# Substitutions in a minibinder against an archaeal CO dehydrogenase/acetyl-CoA synthase subunit

The target is the epsilon subunit of an archaeal CO dehydrogenase/acetyl-CoA synthase complex, or possibly one domain of it. Its site spans several helices and adjoining loops, which a 72-residue minibinder meets with two helices.

Target sequence: MNDIPLISWRPTMEAGPKKAIPVKPEGVAKIINRAERPSLAIGALIVENDRLIEFVDRLNKAGISIVATAHSIKYTTERVIPAYKAGIVEVTNLLTDPSWEGFDGKGKPDVLLVMAINLDLENATFESLKNYSDVKSICIDRYFMINATYSFPSLTEEIWIEYLERLCEELGV

Starting binder: SRAKIRGIIRLYRIEVRLLRKYLRLYRRKRRQYPKGSEKWRFYREMIRETREELRNARRRFLERLRRELAKL

Predicted starting complex, target first:
Amino acid sequence: MNDIPLISWRPTMEAGPKKAIPVKPEGVAKIINRAERPSLAIGALIVENDRLIEFVDRLNKAGISIVATAHSIKYTTERVIPAYKAGIVEVTNLLTDPSWEGFDGKGKPDVLLVMAINLDLENATFESLKNYSDVKSICIDRYFMINATYSFPSLTEEIWIEYLERLCEELGV
Amino acid sequence: SRAKIRGIIRLYRIEVRLLRKYLRLYRRKRRQYPKGSEKWRFYREMIRETREELRNARRRFLERLRRELAKL
């Protein structure tokens, strides 16, 4: 009879949190291209660089749905970028609710990119998504977010803009 | 699931703190521009939106909290 006890040295990560995998723009594009329902949530910090809303427009053209806060929605409207109006905590609560079927009722996002949100709120968002949802989260801000599934590394603003450009180019937009 | 509830509360508290910070900022900015000017009207709208977001955040939080407490 097989009565071999479990080996206590087997590393199980039952208690340890997973750390985000740092990714380059090309890696992010591969994840997006394999996603069924990729979405991008943006916040009030979209105004910190004039290029950011241009990248949002291009990412939307690549098939990524946009969720914009009350503080960012006017910028998507001005550029005729379709967007759902919702705050990131609202999105997080929906994604951690098994009964939610997405903004259009046709399924919840399987990949959520996040950009231009206050860092404390962003970090808490990623922590909640990691612990209580199945979504793959990707931080595409310029600061590494350890609680995301994937994250850009911490970048200077110049390199960050180059990263976003490379991401859009890799997606053919 | 008590950890999930604590996480929901923490997210709400951070959200409210941030929205209140924006409200103070927008009120300060509005005072810097002539009443009725384009920028004055812009910040008046941002104040209105931020107040609405605070009300919505509280309503959604209480609804989610009730649902999660019912699962205990």
């Amino acid at each position: 009879m097989n009565d071999i006890p479990l080996i206590s040295w087997r590393p199980t990560m039952e208690a340890g949190p997973k750390k985000a995998i740092p990714v380059k723009p090309e890696g992010v594009a591969k994840i997006i291209n394999r996603a069924e329902r990729p979405s991008l949530a943006i916040g009030a910090l979209i105004v910190e660089n004039d290029r950011l809303i241009e990248f949002v427009d291009r990412l939307n053209k690549a098939g990524i749905s946009i969720v914009a806060t009350a503080h960012s929605i006017k910028y998507t409207t001005e550029r005729v970028i379709p967007a759902y109006k919702a705050g990131i905590v609202e999105v997080t609560n929906l994604l951690t609710d098994p009964s939610w079927e997405g903004f259009d009722g046709k399924g919840k996002p399987d990949v959520l990119l996040v950009m231009a949100i206050n860092l404390d709120l962003e970090n808490a968002t990623f922590e909640s998504l990691k612990n209580y949802s199945d979504v793959k989260s990707i931080c595409i801000d310029r600061y590494f977010m350890i609680n995301a599934t994937y994250s850009f590394p911490s970048l200077t603003e110049e390199i960050w803009i180059e990263y976003l450009e490379r991401l859009c180019e890799e997606l053919g937009v | 699931s008590r950890a999930k509830i604590r996480g929901i509360i923490r997210l709400y508290r951070i959200e409210v703190r941030l929205l209140r910070k924006y409200l103070r900022l927008y009120r300060r900015k509005r005072r810097q521009y002539p009443k009725g000017s384009e920028k004055w009207r812009f910040y008046r709208e941002m104040i209105r939106e931020t107040r609405e977001e605070l009300r919505n955040a509280r309503r959604r939080f209480l609804e989610r909290l009730r649902r999660e407490l019912a699962k205990l």

All structures and binding outcomes here are computed, and none comes from measurement. Each design modifies the running best, initially the starting binder, and is compared with it. Substitutions are always in the binder.

## Design 1: Y22S

Y22S, in helix 1, leaves the ranking about the same and is not kept. The tyrosine rests against target A44 and H71, whereas serine makes no lasting contact. Binder L18 picks up target L121, which may offset the loss.

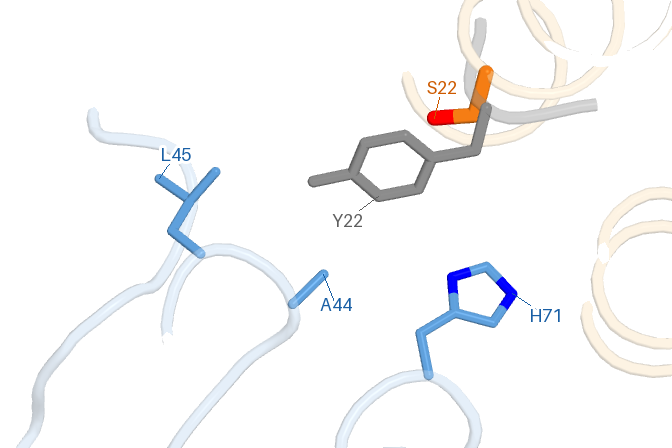
Y22S near target A44, L45 and H71, with the old side chain gray, the new one orange and target residues blue. Each close-up shows one of several predicted models, with close polar atoms joined by dashes; the text counts only contacts that most of the models share.

## Design 2: R60A

R60A, in helix 2, is predicted to impair binding greatly and is discarded. Arginine lies against target E90 and forms a salt bridge with it; alanine does neither. Binder R64 also loses a hydrogen bond to target N93. In this background, a new salt bridge from binder E52 to target K85 apparently cannot compensate.

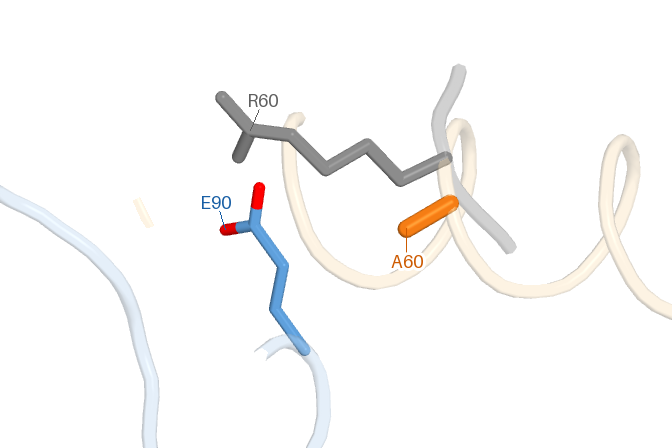
R60A beside target E90.

## Design 3: E49Y

With E49Y, in helix 2, predicted affinity decreases, so the starting binder stays. Glutamate forms a salt bridge with target K85, while tyrosine only grazes target A70. The likely cost is leaving that lysine without a close polar partner.

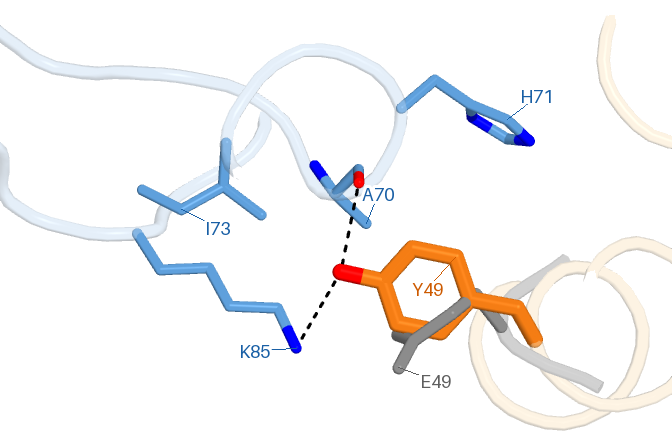
E49Y near target A70, H71, I73 and K85.

## Design 4: K4F

K4F, early in helix 1, is expected to help and becomes the running best. Lysine hydrogen-bonds to the backbone of target T96 and leans on target Y132. Phenylalanine gives up that bond but nestles against both residues, retaining the binder's backbone hydrogen bond to Y132. Nonpolar contact seems to suit this patch, even though binder R64 loses a hydrogen bond to target N93.

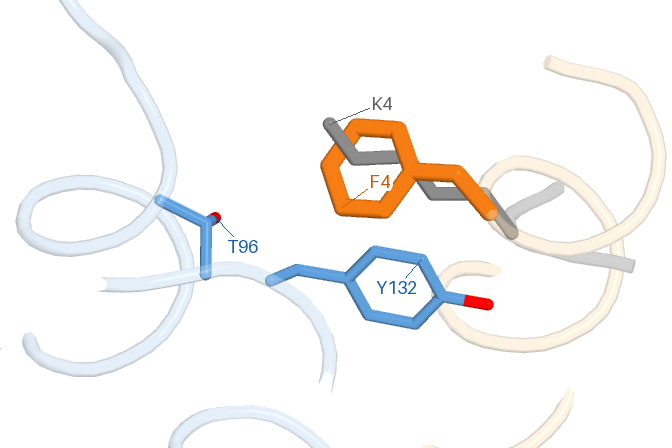
K4F beside target T96 and Y132.

## Design 5: Y26E

Y26E, in helix 1, makes little difference to predicted binding and is set aside. Tyrosine lies against target H71 and hydrogen-bonds to it, whereas glutamate hardly reaches it. Binder F42 also leaves target K74. A hydrogen bond from binder T50 to H71 may make up the difference.

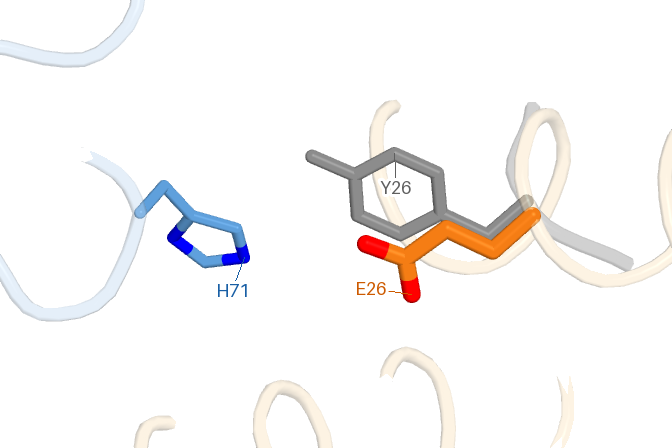
Y26E beside target H71.

## Design 6: G7A

G7A, in helix 1, is computed to be favorable and joins K4F in the running best. Glycine has no stable target contact, but alanine's methyl group meets target Y132, and binder T50 hydrogen-bonds to target H71. Alanine plausibly fills a small gap while also favoring the helix.

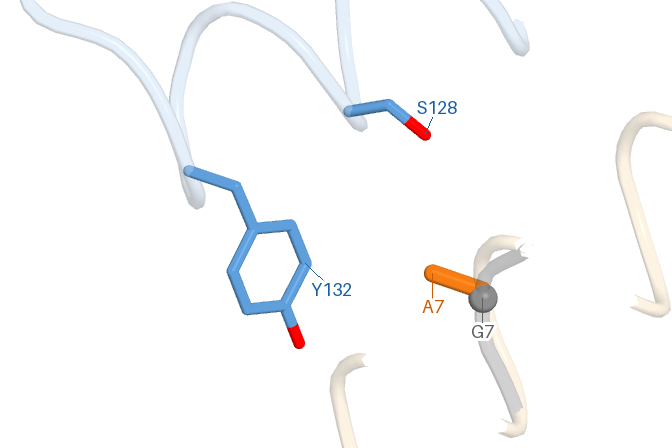
G7A near target S128 and Y132.

## Design 7: F4L

F4L ranks about level with the running best, so phenylalanine stays. Leucine keeps the contact with target Y132 but not T96. Binder A3 settles against Y132, and binder F42 loses target K74. An aromatic ring thus seems optional at position 4.

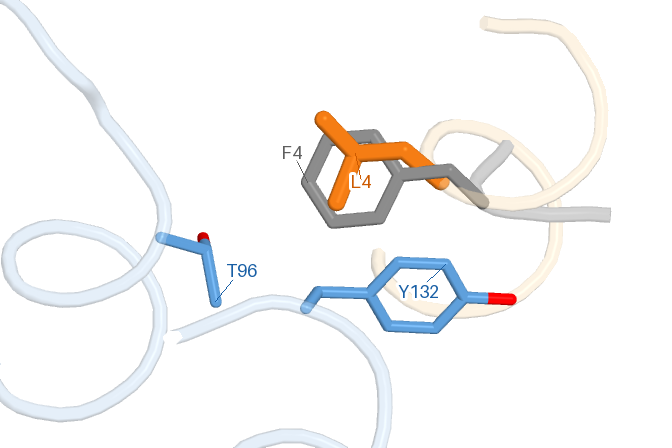
F4L beside target T96 and Y132.

## Design 8: R10E and L11F

Together, R10E and L11F in helix 1 rank far worse and are dropped. Glutamate forfeits arginine's salt bridge with target E127. Phenylalanine keeps leucine's contacts with target V89, T92 and A124 and adds L121 and T125, but hydrogen bonds from binder A3 to target Y132 and binder T50 to target H71 disappear. Charge repulsion, crowding or both could be responsible.

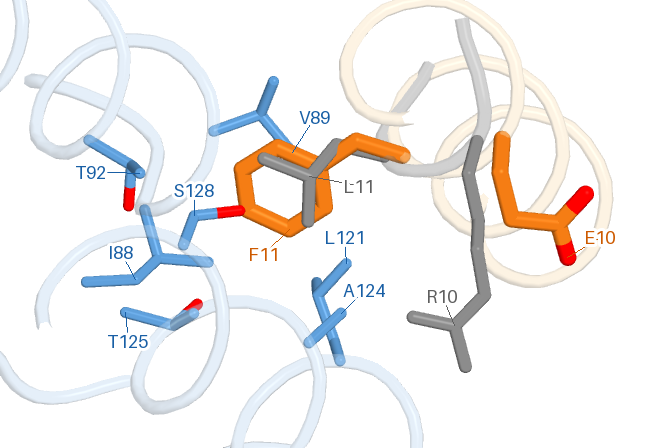
L11F and R10E, with target residues including V89, T92, L121, A124 and T125.

## Design 9: A7V and L19R

Combining A7V and L19R in helix 1 is expected to hurt substantially, and neither is kept. Valine contacts target S128 instead of Y132, while arginine, like leucine, only brushes target H71. Binder A3 loses its backbone hydrogen bond to Y132, and binder L11 and Y22 lose target T92 and H71, respectively. The branched valine may unseat the helix, although arginine could also contribute.

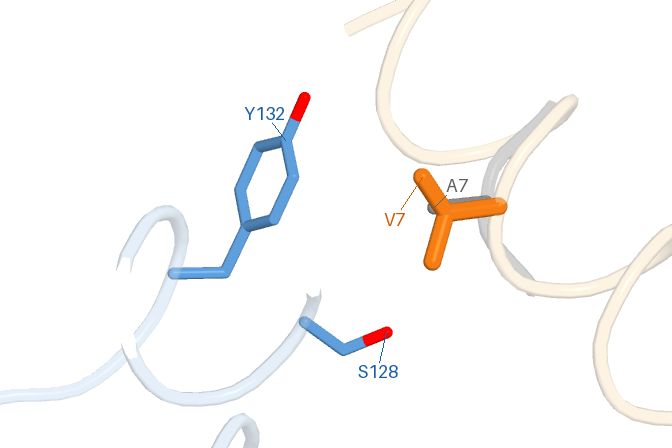
A7V near target S128 and Y132.

## Design 10: F4M and A7V

Predicted affinity decreases sharply with F4M and A7V, and the pair is rejected. Methionine preserves the contacts with target T96 and Y132, and valine still meets Y132. However, the backbone of binder A3 again loses its hydrogen bond to Y132, and binder R64 loses its bond to the T96 backbone. Valine is the suspect shared with design 9, though it is never tested alone.

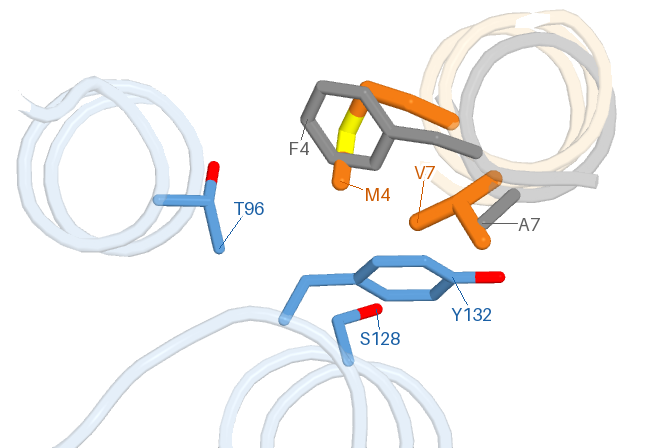
F4M and A7V near target T96, S128 and Y132.

## Design 11: F42L and R60H

F42L with R60H, both in helix 2, is computed to be unfavorable and is not retained. Leucine lies against target K74 as phenylalanine does. Histidine replaces the salt bridge to target E90 with a hydrogen bond, and its backbone bonds to target N93. Helix 1 gains contacts with target I88, V89 and D120, so the contacts do not clearly explain the decline.

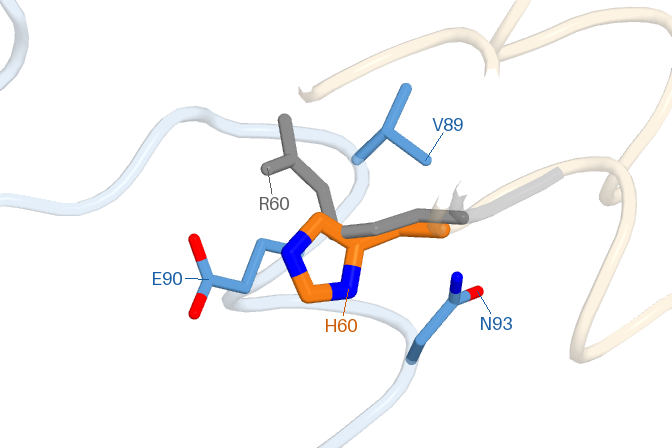
R60H near target V89, E90 and N93.

## Design 12: F4W and A7Y

F4W and A7Y are predicted to impair binding severely and are discarded. Tryptophan keeps target T96 and Y132, and tyrosine extends beyond Y132 to target E127 and S128. The binder shifts, losing hydrogen bonds from its A3, T50 and R64 to target Y132, H71 and T96, respectively. The added bulk probably exceeds the space available.

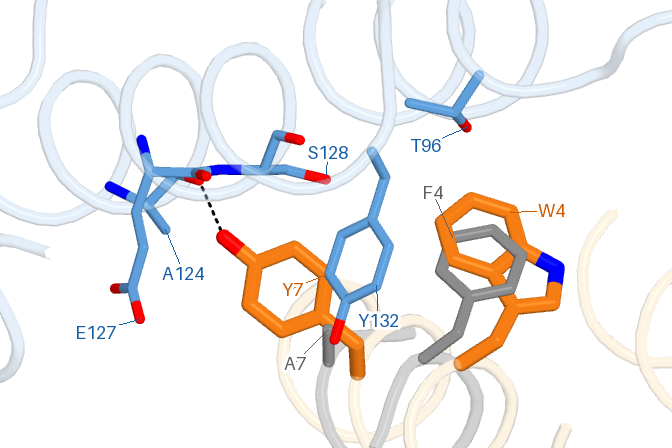
A7Y and F4W near target T96, A124, E127, S128 and Y132.

## Design 13: L18V and L19D

L18V and L19D, in helix 1, are predicted to improve binding, and both enter the running best. Valine retains target N118 and adds L121. Aspartate hydrogen-bonds to target H71, which leucine scarcely reaches, while binder T50 loses its bond to that histidine. Binder E45 and M46 gain contact with target K74. Aspartate is a plausible partner for the polar imidazole ring, but neither substitution is isolated.

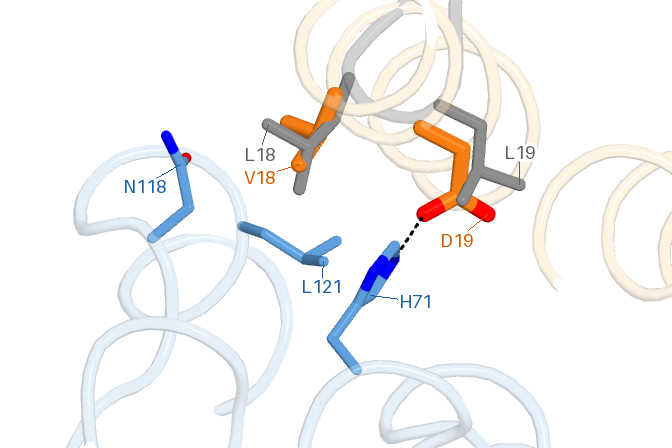
L18V and L19D near target H71, N118 and L121.

## Design 14: I14V

Predicted affinity is essentially unchanged by I14V in helix 1, and isoleucine stays. The shorter valine lets go of target D120 but holds L121, suggesting that the D120 contact adds little.

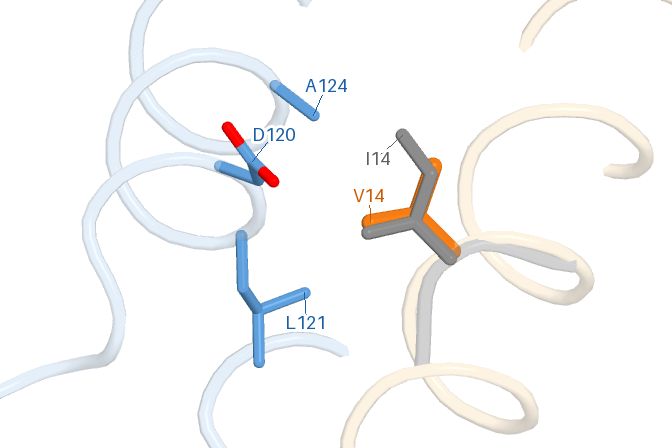
I14V near target D120, L121 and A124.

## Design 15: R30K

R30K, in helix 1, is computed to be neutral and is not adopted. Neither side chain makes lasting contact with the target, and the positive charge is conserved.

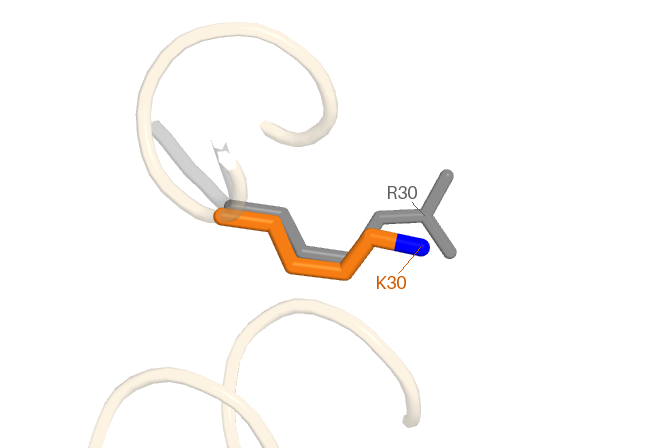
R30K, with no target residue close enough to be drawn.

## Design 16: V18L and R60A

V18L with R60A ranks better and becomes the running best. The restored leucine contacts target N118 and L121, as valine does. Alanine gives up the salt bridge with target E90, but its backbone hydrogen-bonds to target N93. Binder Y12 reaches target V89, binder E15 bonds to the backbone of target I88 and V89, and binder E53 no longer sits near the like-charged E90.

These adjustments may repay the lost salt bridge, though neither substitution can be credited alone. The contrast with design 2 suggests that the effect of R60A depends on the surrounding sequence.

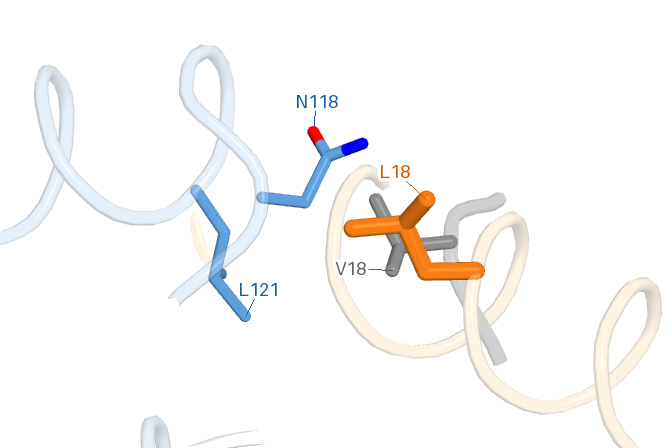
V18L beside target N118 and L121.

## Design 17: E49N and N56H

E49N and N56H, in helix 2, neither raise nor lower predicted affinity appreciably, and are not kept. Asparagine stays against target A70, loses I73, and trades the K85 salt bridge for a hydrogen bond. Histidine at 56 only skims target E90, which the original asparagine rests against. The hydrogen bond to target N93 passes from binder A60 to R64. Compared with E49Y, this suggests that a neutral polar partner for K85 can suffice.

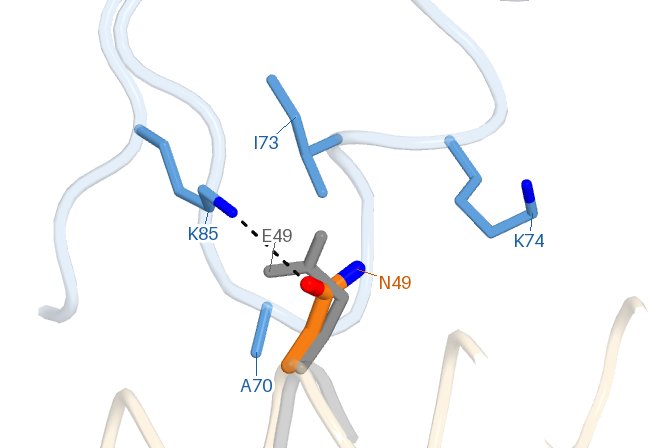
E49N near target A70, I73, K74 and K85.

## Resulting binder

Design 16 is the best overall. It carries K4F, G7A, L19D and R60A, ranks far better than the starting binder, and has a confidently predicted interface.

Final sequence: SRAFIRAIIRLYRIEVRLDRKYLRLYRRKRRQYPKGSEKWRFYREMIRETREELRNARRAFLERLRRELAKL

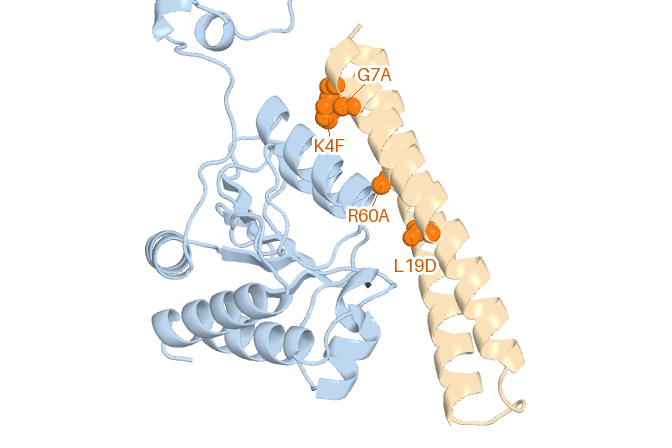
The final complex, with the target pale blue, the binder pale orange and side chains that differ from the start as orange spheres.

## What the predictions favor

Near target T96 and Y132, the predictions favor phenylalanine or leucine at binder position 4 and alanine at 7. Every design with a larger residue at 7 ranks far worse and loses the binder A3 backbone bond to Y132, although each carries a second substitution.

Along helix 1, aliphatic residues at 11, 14 and 18 cover the target surface around V89, T92, L121 and A124. Enlarging position 11 while reversing the charge at 10 is best avoided. The favored designs offer target H71 an aspartate from position 19, while binder Y22 and Y26 each appear individually replaceable.

On helix 2, the predictions favor a compact polar or acidic residue at 49, facing target K85, over tyrosine. Binder R64 and R67 maintain polar contacts with target N93, T96 and D97, but are untested. Position 60 depends on context: alanine is strongly unfavorable in the starting binder yet is part of the best design. Throughout, extra contacts from bulkier side chains are a poor guide to predicted affinity when existing hydrogen bonds are lost.